The site on the hydrogenase maturation factor HypA posed a mixed chemical problem: hydrophobic side chains lay among acidic ones, on helices and adjoining loops. A binder had to cover the oily surface without stranding carboxylates away from water or a polar partner.

The target sequence was: MHELAIAQAAIELAEQAARGRRVRRVTIEVGEFSGVLPEALSFCFDLAAQGTLLDGAELDLRKISGLARCESCAAEFDVSSELATCACGATCLVYLHGRELNVKSIELFECD

The starting binder, a 112-residue nanobody, was: EVQLVESGGGLVQAGGSLRLSCVASGIDLSLDIMAWYRQPPGNERDWVATIFESHIKYADSVKGRFTVSRDNAKNTLYLQMNSLEPEDTATYYCWDNDNRIWGQGTLVTVSS

In silico complex, binder last:
């Protein structure tokens, strides 16, 4: 269960950062190349959060588009995979964005 | 070998109902996160619903009209679609999240 393991890791990190306070919202950045299905991750997050400080927390998934720069012509362009080809025909690319999979932030309840 | 085979699609009038089936072989679907997706003509696949054990989630566009269930003895996942609208026209796919396997799809056409 790929997305379940990601959700469990994110919840563990968020609980450590919360230091015993209930969590209102978690923001996770998910890159285009991460291989993560957003709906599956959201489902697994809700399931894994039960009984934790994140129970009932809102999950805010932020998709980070793939971005590449051609080493041949220096063009920068959006990509949907790491198998992209530049319009100039080159395949030697630097992938600037698209592999993100991290907890960006958490928001806590003040009353807890 | 893992296979998912959808059936039950067809032509139906708006307001009508259909029940789709997804028969699994090579796995025990009760142990996996299973989902329904759909692909409207000329569009990308959209998430419909996900089920794991007793936990079920639905896309907002189908809540209250669609119901997911399963019959473990028949290793079959169901999608009961009620109050169908022309916007529900799509090829419906069964997805096994753990094995990363799609079925072949079954076409549902809702006429006004």
């Amino acid at each position: 269960m790929h997305e379940l393991a990601i959700a469990q890791a994110a919840i563990e990190l968020a609980e450590q950062a919360a230091r015993g306070r209930r969590v209102r919202r978690v923001t996770i950045e998910v890159g285009e190349f991460s291989g993560v299905l957003p709906e599956a991750l959201s489902f697994c997050f809700d399931l894994a959060a039960q009984g934790t400080l994140l129970d009932g927390a809102e999950l805010d998934l932020r998709k980070i588009s793939g971005l590449a720069r051609c080493e041949s012509c220096a063009a920068e362009f959006d990509v949907s995979s790491e198998l992209a080809t530049c319009a100039c025909g080159a395949t030697c690319l630097v992938y600037l964005h698209g592999r993100e999979l991290n907890v960006k932030s958490i928001e806590l309840f003040e009353c807890d | 070998e893992v296979q998912l085979v959808e059936s039950g699609g067809g032509l139906v009038q708006a307001g009508g109902s259909l029940r789709l089936s997804c028969v699994a072989s090579g796995i025990d679907l009760s142990l996996d996160i299973m989902a329904w997706y759909r692909q409207p003509p000329g569009n990308e696949r959209d998430w419909v619903a996900t089920i794991f054990e007793s936990h079920i989630k639905y896309a907002d566009s189908v809540k209250g009209r669609f119901t997911v269930s399963r019959d473990n003895a028949k290793n079959t996942l169901y999608l009961q679609m009620n109050s169908l609208e022309p916007e529900d026209t799509a090829t419906y796919y069964c997805w096994d999240n753990d094995n990363r396997i799609w079925g072949q799809g079954t076409l549902v056409t809702v006429s006004s």

All structures and outcomes here came from computational prediction, and none was tested at the bench. Residues were numbered sequentially along each chain, without an antibody numbering scheme.

At the start, the binder's Ile33 in CDR1 and Thr50, Phe52, His55 and Lys57 in CDR2 gathered around the target's Phe43, while framework Trp47 rested on the target's Glu39. In CDR3, Asn97 and Arg100 engaged the target's Glu3.

## Trial 1: positions 55 and 95

His55Phe in CDR2 and Trp95Leu in CDR3 were together predicted to stabilize the complex. Phe55 kept histidine's contacts with the target's Phe43 and Leu47 and added packing against Asp46; a nonpolar ring plausibly suited this largely hydrophobic patch. Leu95 only grazed the target's Leu37, where tryptophan had packed, and the binder's Arg100 now lay against that leucine. The mutations' separate contributions were unknown, and both were carried forward in the best design so far.

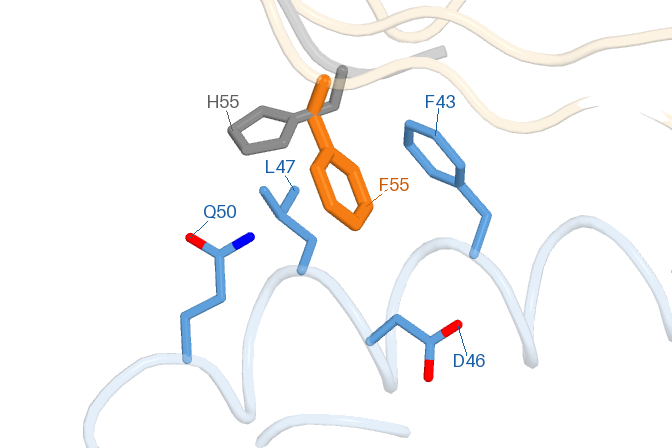
His55Phe beside the target's Phe43, Asp46, Leu47 and Gln50, with the old side chain gray, the new one orange and target residues blue. The close-ups each come from a single predicted structure, whose polar contacts are dashed; the text goes by what most predictions agree on, which may be fewer bonds.

## Trial 2: positions 33, 97 and 98

Ile33Thr, Asn97Lys and Asp98Phe were predicted to be highly damaging. The binder adopted a different pose. Thr33 hydrogen-bonded to the backbone of the target's Leu61, Lys97 formed salt bridges with Glu58 and Asp60, and Phe98 lay against Thr27, Arg62 and Lys104. These new contacts apparently could not replace the original site, where Ile33 had touched Phe43 and Asn97 had bonded to Glu3.

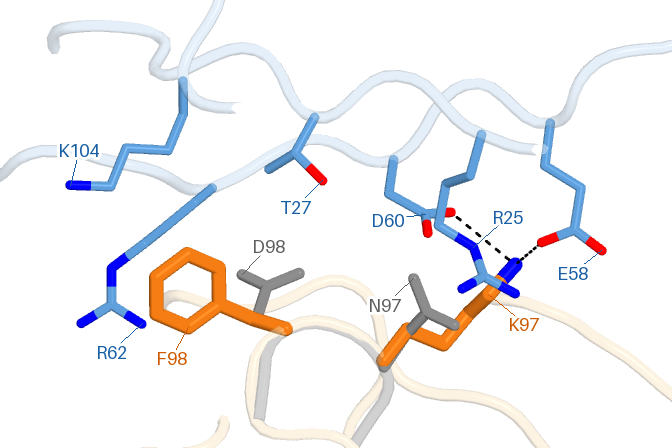
Asn97Lys and Asp98Phe near the target's Thr27, Glu58, Asp60, Arg62 and Lys104, with the old binder laid onto the new pose.

## Trial 3: positions 97 and 100

With Asn97Asp and Arg100Tyr, the nanobody was predicted to bind more weakly than the best design so far. Tyr100 preserved the hydrogen bond to the target's Gly35 backbone and the packing on Leu37, but lost the salt bridge to Glu3. Asp97 put a negative charge beside that same glutamate in place of a hydrogen bond, so attraction probably gave way to repulsion.

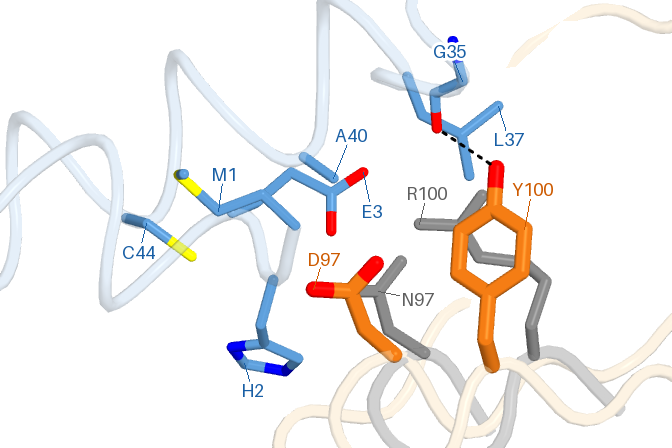
Arg100Tyr and Asn97Asp near the target's Glu3, Gly35 and Leu37.

## Trial 4: positions 50, 95 and 100

The combination of Thr50Ile, Leu95Phe and Arg100Lys underperformed in silico. Ile50 added contact with the target's Glu39, Phe95 packed against Leu37, and the binder's Tyr37 and Phe55 reached the target's Glu39 and Gln50, respectively. Lys100 kept the Glu3 salt bridge but lost arginine's contacts with Gly35 and Leu37. Charge alone may not have replaced the broad guanidinium group, which can bond in several directions.

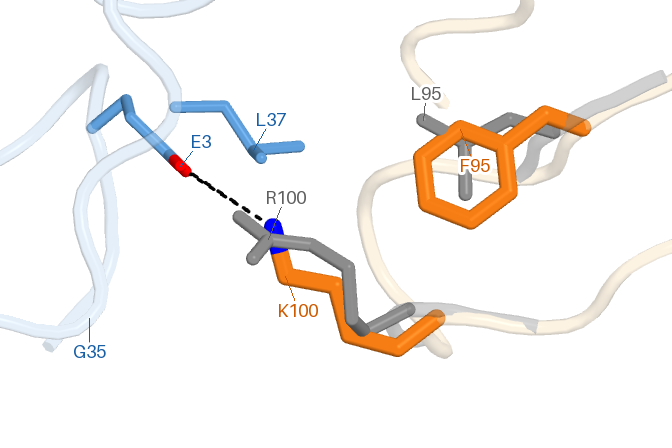
Arg100Lys and Leu95Phe beside the target's Glu3, Gly35 and Leu37.

## Trial 5: positions 50 and 56

Thr50Val and Ile56Phe, both in CDR2, were expected to hurt substantially. Valine met the target's Phe43 as threonine had, and position 56 remained marginal to the interface. The binder's Lys57 gained a hydrogen bond to the target's Ser42, but both it and Phe55 stopped packing on Asp46. These modest shifts did not explain so large a drop.

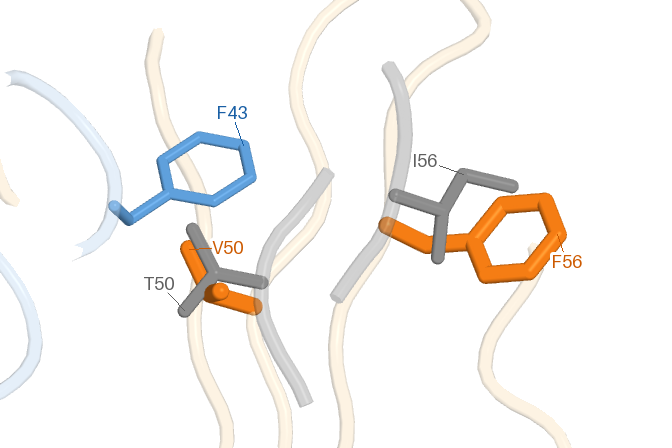
Thr50Val and Ile56Phe with the target's Phe43.

## Trial 6: positions 33 and 55

Ile33Ser and Phe55Tyr were predicted to destabilize the complex severely. The binder could no longer be placed reliably, leaving no new contacts to interpret. Both original side chains had touched the target's Phe43, so shrinking one and adding a hydroxyl to each may have weakened its hydrophobic surroundings.

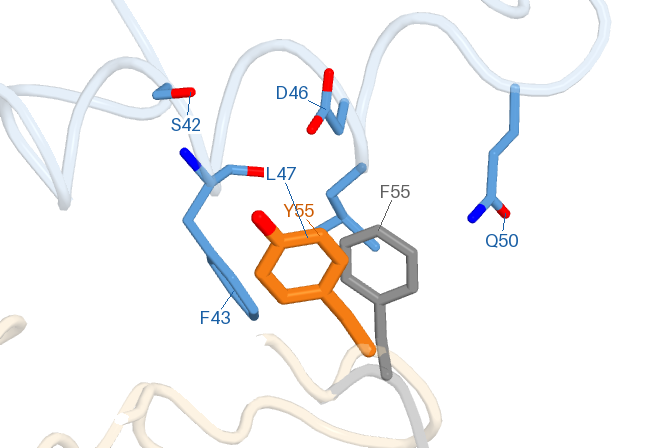
Phe55Tyr, laid onto the earlier pose, near the target's Phe43, Asp46 and Leu47.

## Trial 7: positions 50 and 57

A variant carrying Thr50Phe and Lys57Trp underperformed the best design so far in silico. Phe50 spread from the target's Phe43 onto Glu39 and Ala40, Trp57 covered Ser42, Phe43 and Asp46, and the binder's Tyr37 hydrogen-bonded to Glu39. However, the target's Asp46 lost its salt bridge and its contact with Phe55. The extra aromatic surface perhaps failed to pay for covering a carboxylate without a countercharge.

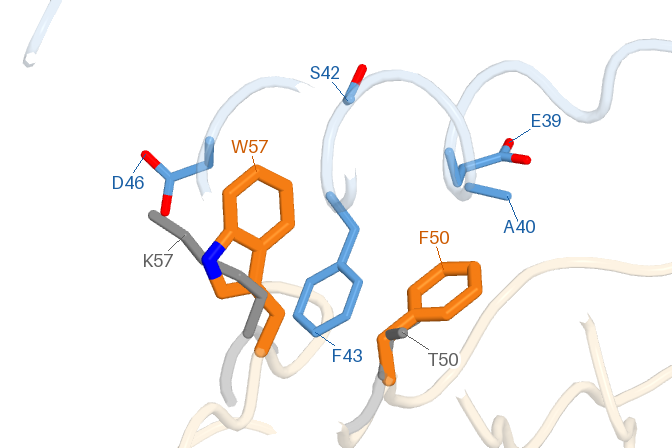
Lys57Trp and Thr50Phe beside the target's Glu39, Ala40, Ser42, Phe43 and Asp46.

## Trial 8: positions 55, 56 and 100

Phe55Trp, Ile56Phe and Arg100Phe gave a design predicted to bind much more weakly. Phe100 still lay on the target's Leu37 but had no polar group for Glu3 or Gly35. Trp55 held Phe43 and Leu47 without Asp46, and Phe56 stayed peripheral. The binder's Ile33 and Lys57 also lost packing on Phe43 and Asp46, respectively, suggesting that both ends of the interface had loosened.

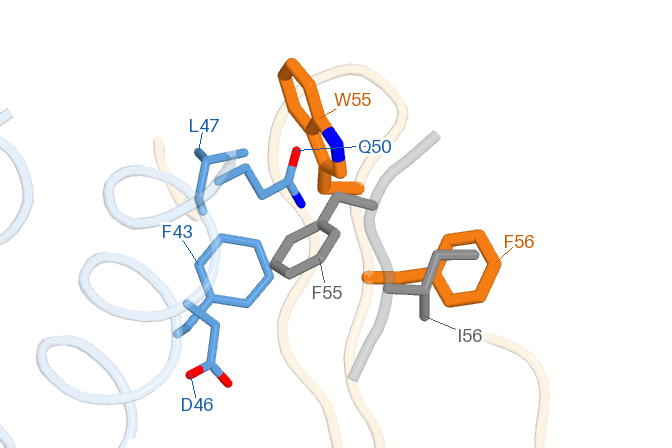
Phe55Trp and Ile56Phe near the target's Phe43, Asp46, Leu47 and Gln50.

## Trial 9: positions 52, 97 and 100

Phe52Glu, Asn97Trp and Arg100Val were predicted to be very damaging, and no dependable pose emerged. A carboxylate replaced the ring that had covered the target's Phe43 and Leu47, while both polar partners of its Glu3 became hydrophobic. Either mismatch could have contributed.

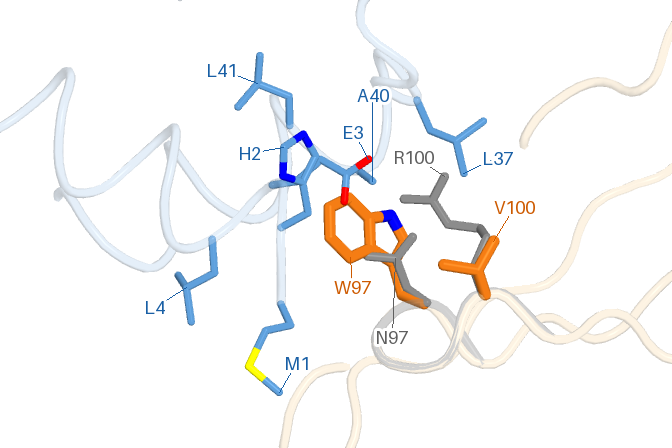
Asn97Trp and Arg100Val, laid onto the earlier pose, near the target's Met1, Glu3 and Leu37.

## Trial 10: positions 52, 57 and 100

Together, Phe52Leu, Lys57Trp and Arg100Lys were expected to hurt badly. The binder's placement became uncertain. Lys57Trp and Arg100Lys had each appeared in variants that kept a pose, which cast suspicion on losing the Phe52 ring against the target's Phe43 and Leu47, although accumulated smaller losses were also possible.

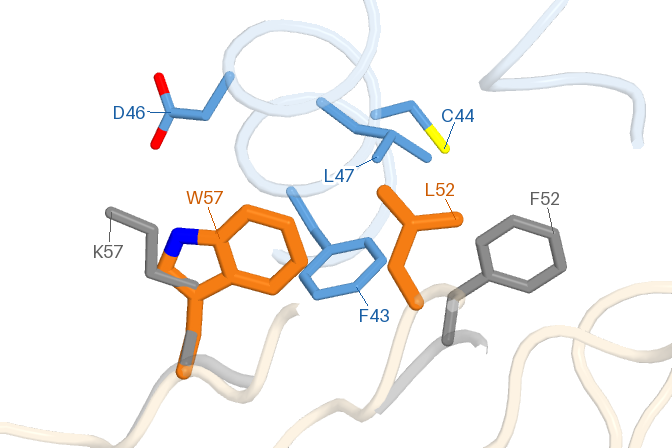
Lys57Trp and Phe52Leu, laid onto the earlier pose, near the target's Phe43, Asp46 and Leu47.

## Trial 11: positions 95 and 100

Leu95Ala and Arg100Gly were predicted to destabilize the complex strongly, with no clear binding arrangement remaining. Leu95 had hardly reached the target, so the likelier cause was the removal of arginine's links to the target's Glu3, Gly35 and Leu37. Glycine may also have made CDR3 floppier.

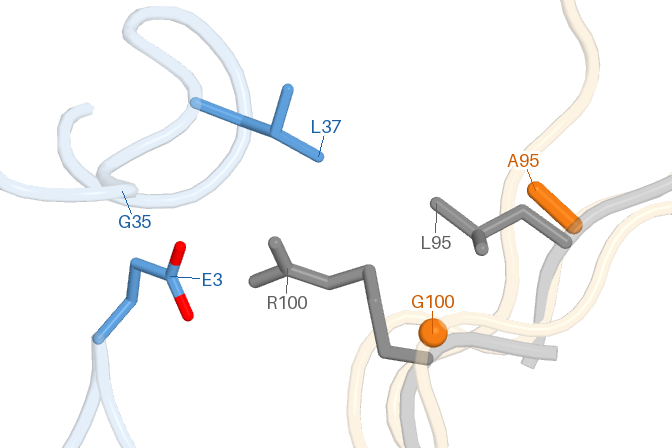
Arg100Gly and Leu95Ala with the target's Glu3, Gly35 and Leu37.

## Trial 12: positions 52, 95 and 98

The Phe52Asp, Leu95Pro and Asp98Thr variant underperformed by a wide margin in silico and lacked a trustworthy pose. Aspartate was a poor chemical match for the target's Phe43 and Leu47. Positions 95 and 98 had offered little direct contact, but proline could have distorted the strand leading into CDR3.

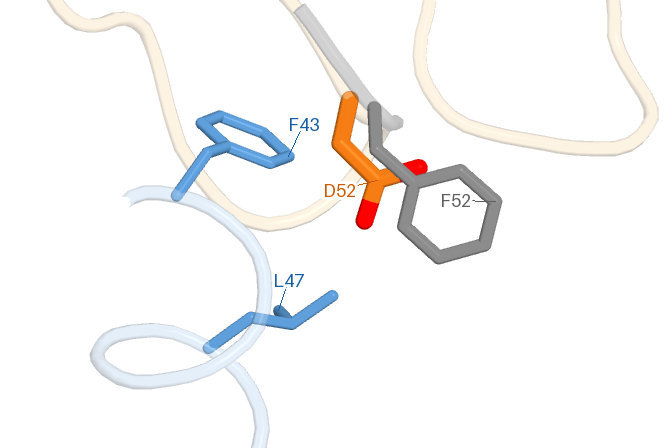
Phe52Asp, laid onto the earlier pose, beside the target's Phe43 and Leu47.

## Trial 13: positions 32, 53 and 99

Asp32Val in CDR1, Glu53Lys in CDR2 and Asn99Arg in CDR3 were predicted to be advantageous. None of these positions touched the target consistently, before or after, and the only new proximity put the binder's Asp98 near the like-charged Glu3 of the target. Contacts therefore did not explain the gain. The more positive binder may have suited the acidic site at long range, or its loops may have been better organized. All three mutations joined the best design so far.

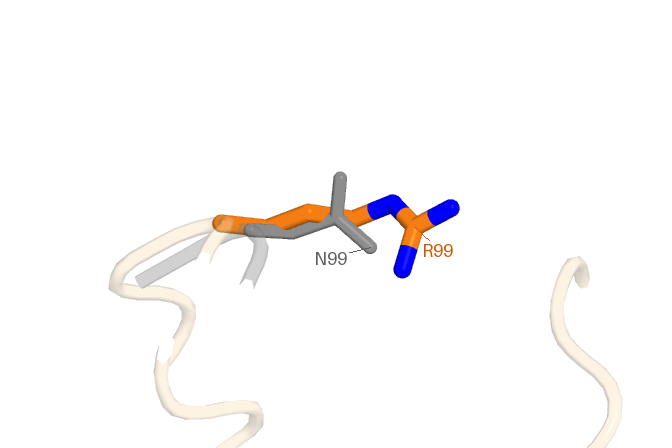
Asn99Arg, with no target residue close enough to be drawn.

## Trial 14: positions 52 and 98

Relative to this updated design, Phe52Met and Asp98Tyr were predicted to weaken binding greatly. No pose could be assigned with confidence, even though the negative charge near the target's Glu3 was gone. Flexible methionine may have been a poor substitute for a flat ring against the target's Phe43 and Leu47, though the bulky tyrosine could also have interfered.

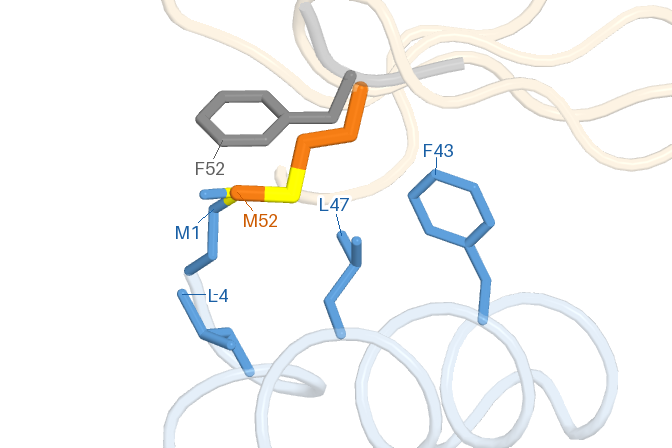
Phe52Met near the target's Met1, Leu4, Phe43 and Leu47.

## Trial 15: positions 50 and 56

Thr50Pro with Ile56Val was expected to hurt considerably. Pro50 still touched the target's Phe43, Val56 only brushed it, and the binder's Asp98 no longer sat near the target's Glu3. Nothing in these contacts accounted for the result. Both mutations may instead have disturbed the support for CDR2.

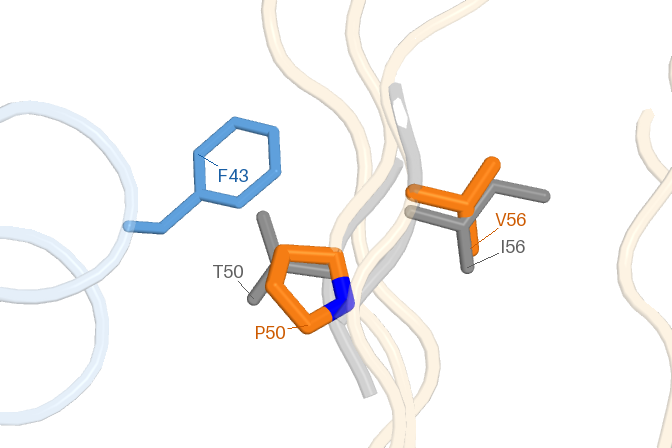
Thr50Pro and Ile56Val with the target's Phe43.

## Trial 16: positions 32, 95 and 99

Val32Asp, Leu95Trp and Arg99Asn, all returns to starting residues, were predicted to be strongly damaging. Trp95 regained the target's Leu37 while the binder's Arg100 lost it, mirroring trial 1 and suggesting that tryptophan displaced the arginine. Positions 32 and 99 stayed out of contact but lowered the net charge, and Asp98 left the target's Glu3. Keeping Phe55 and Lys53 was not enough to preserve the predicted gains.

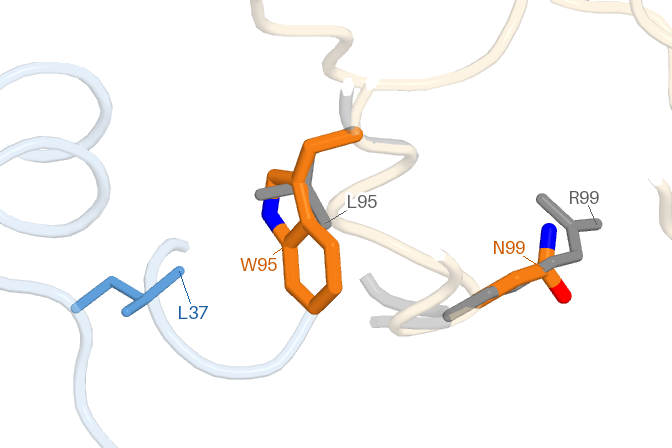
Leu95Trp and Arg99Asn with the target's Leu37.

## Trial 17: positions 50, 51 and 57

Thr50Met, Ile51Phe and Lys57Asn were predicted to make binding far weaker. Met50 added the target's Ala40 to its Phe43 contact, while Phe51 stayed at the fringe. Short, neutral Asn57 kept Phe43 but lost Asp46 and the salt bridge. In CDR3, Asn97 lost its hydrogen bond to the target's Glu3 and Asp98 moved away too. The lost polar pairings probably outweighed the added packing.

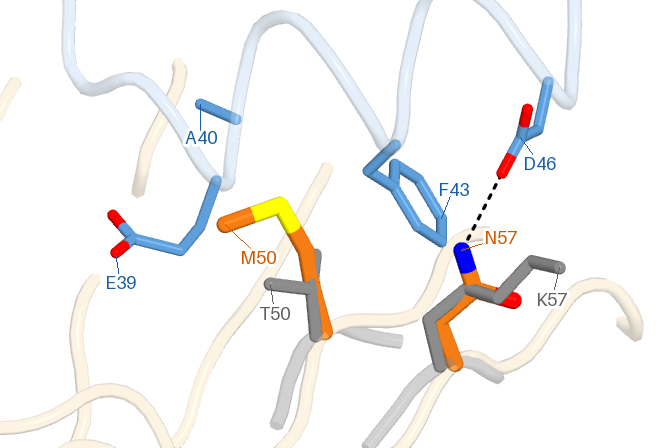
Lys57Asn and Thr50Met beside the target's Glu39, Ala40, Phe43 and Asp46.

## Trial 18: positions 55 and 100

Phe55Trp and Arg100Tyr markedly underperformed in silico. Trp55 exchanged the target's Asp46 for Gln50 while retaining Phe43 and Leu47. Tyr100 hydrogen-bonded to the target's Glu3 and Gly35 backbone and packed on Glu3 and Leu37, and the binder's Asp98 drew away from Glu3. Tyrosine thus reached all of arginine's partners, so its missing charge was a plausible cause, although the larger ring at 55 could have shared the blame.

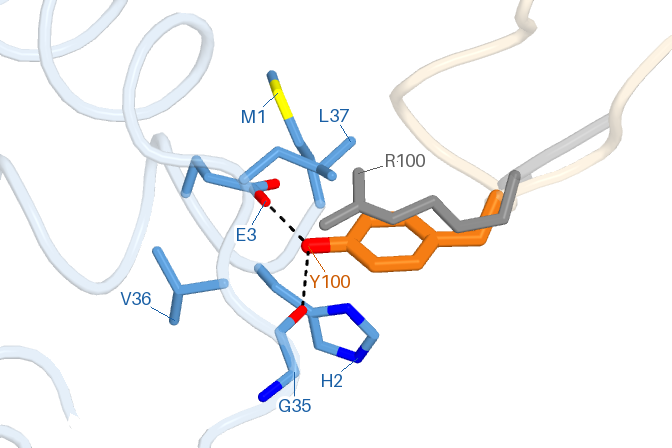
Arg100Tyr near the target's Glu3, Gly35 and Leu37.

## The overall best design

The best design came from trial 13 and carried Asp32Val, Glu53Lys, His55Phe, Trp95Leu and Asn99Arg. It far outperformed the starting nanobody in silico, although confidence in its modelled interface was only moderate.

Its sequence was: EVQLVESGGGLVQAGGSLRLSCVASGIDLSLVIMAWYRQPPGNERDWVATIFKSFIKYADSVKGRFTVSRDNAKNTLYLQMNSLEPEDTATYYCLDNDRRIWGQGTLVTVSS

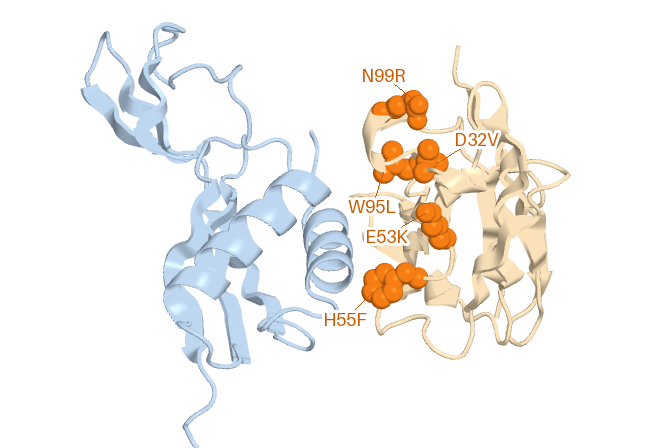
The whole final complex, with the target pale blue, the binder pale orange and side chains that differ from the start as orange spheres.

## What the predictions favored

The predictions favored a hydrophobic cluster flanked by positive charges. The binder's Phe52 and Phe55 covered the target's Phe43 and Leu47, with Ile33 and small Thr50 also meeting Phe43 and Trp47 resting on Glu39. On one side, Lys57 supplied a long cationic side chain for the target's Asp46. On the other, neutral Asn97 hydrogen-bonded to the target's Glu3, while Arg100 combined a salt bridge to Glu3, a hydrogen bond to the Gly35 backbone and packing on Leu37. The preferred design also had leucine rather than an aromatic at 95, and fewer acidic and more basic residues just outside the interface.

The changes to avoid, in these predictions, were replacing Phe52 or Arg100, removing the charge at 57, making 97 acidic, making 33 polar, enlarging 55, and altering Thr50 or Ile56 in CDR2. Every trial changed several residues, so these preferences were inferred from combinations. Added packing repeatedly failed to compensate when polar contacts with the target were lost.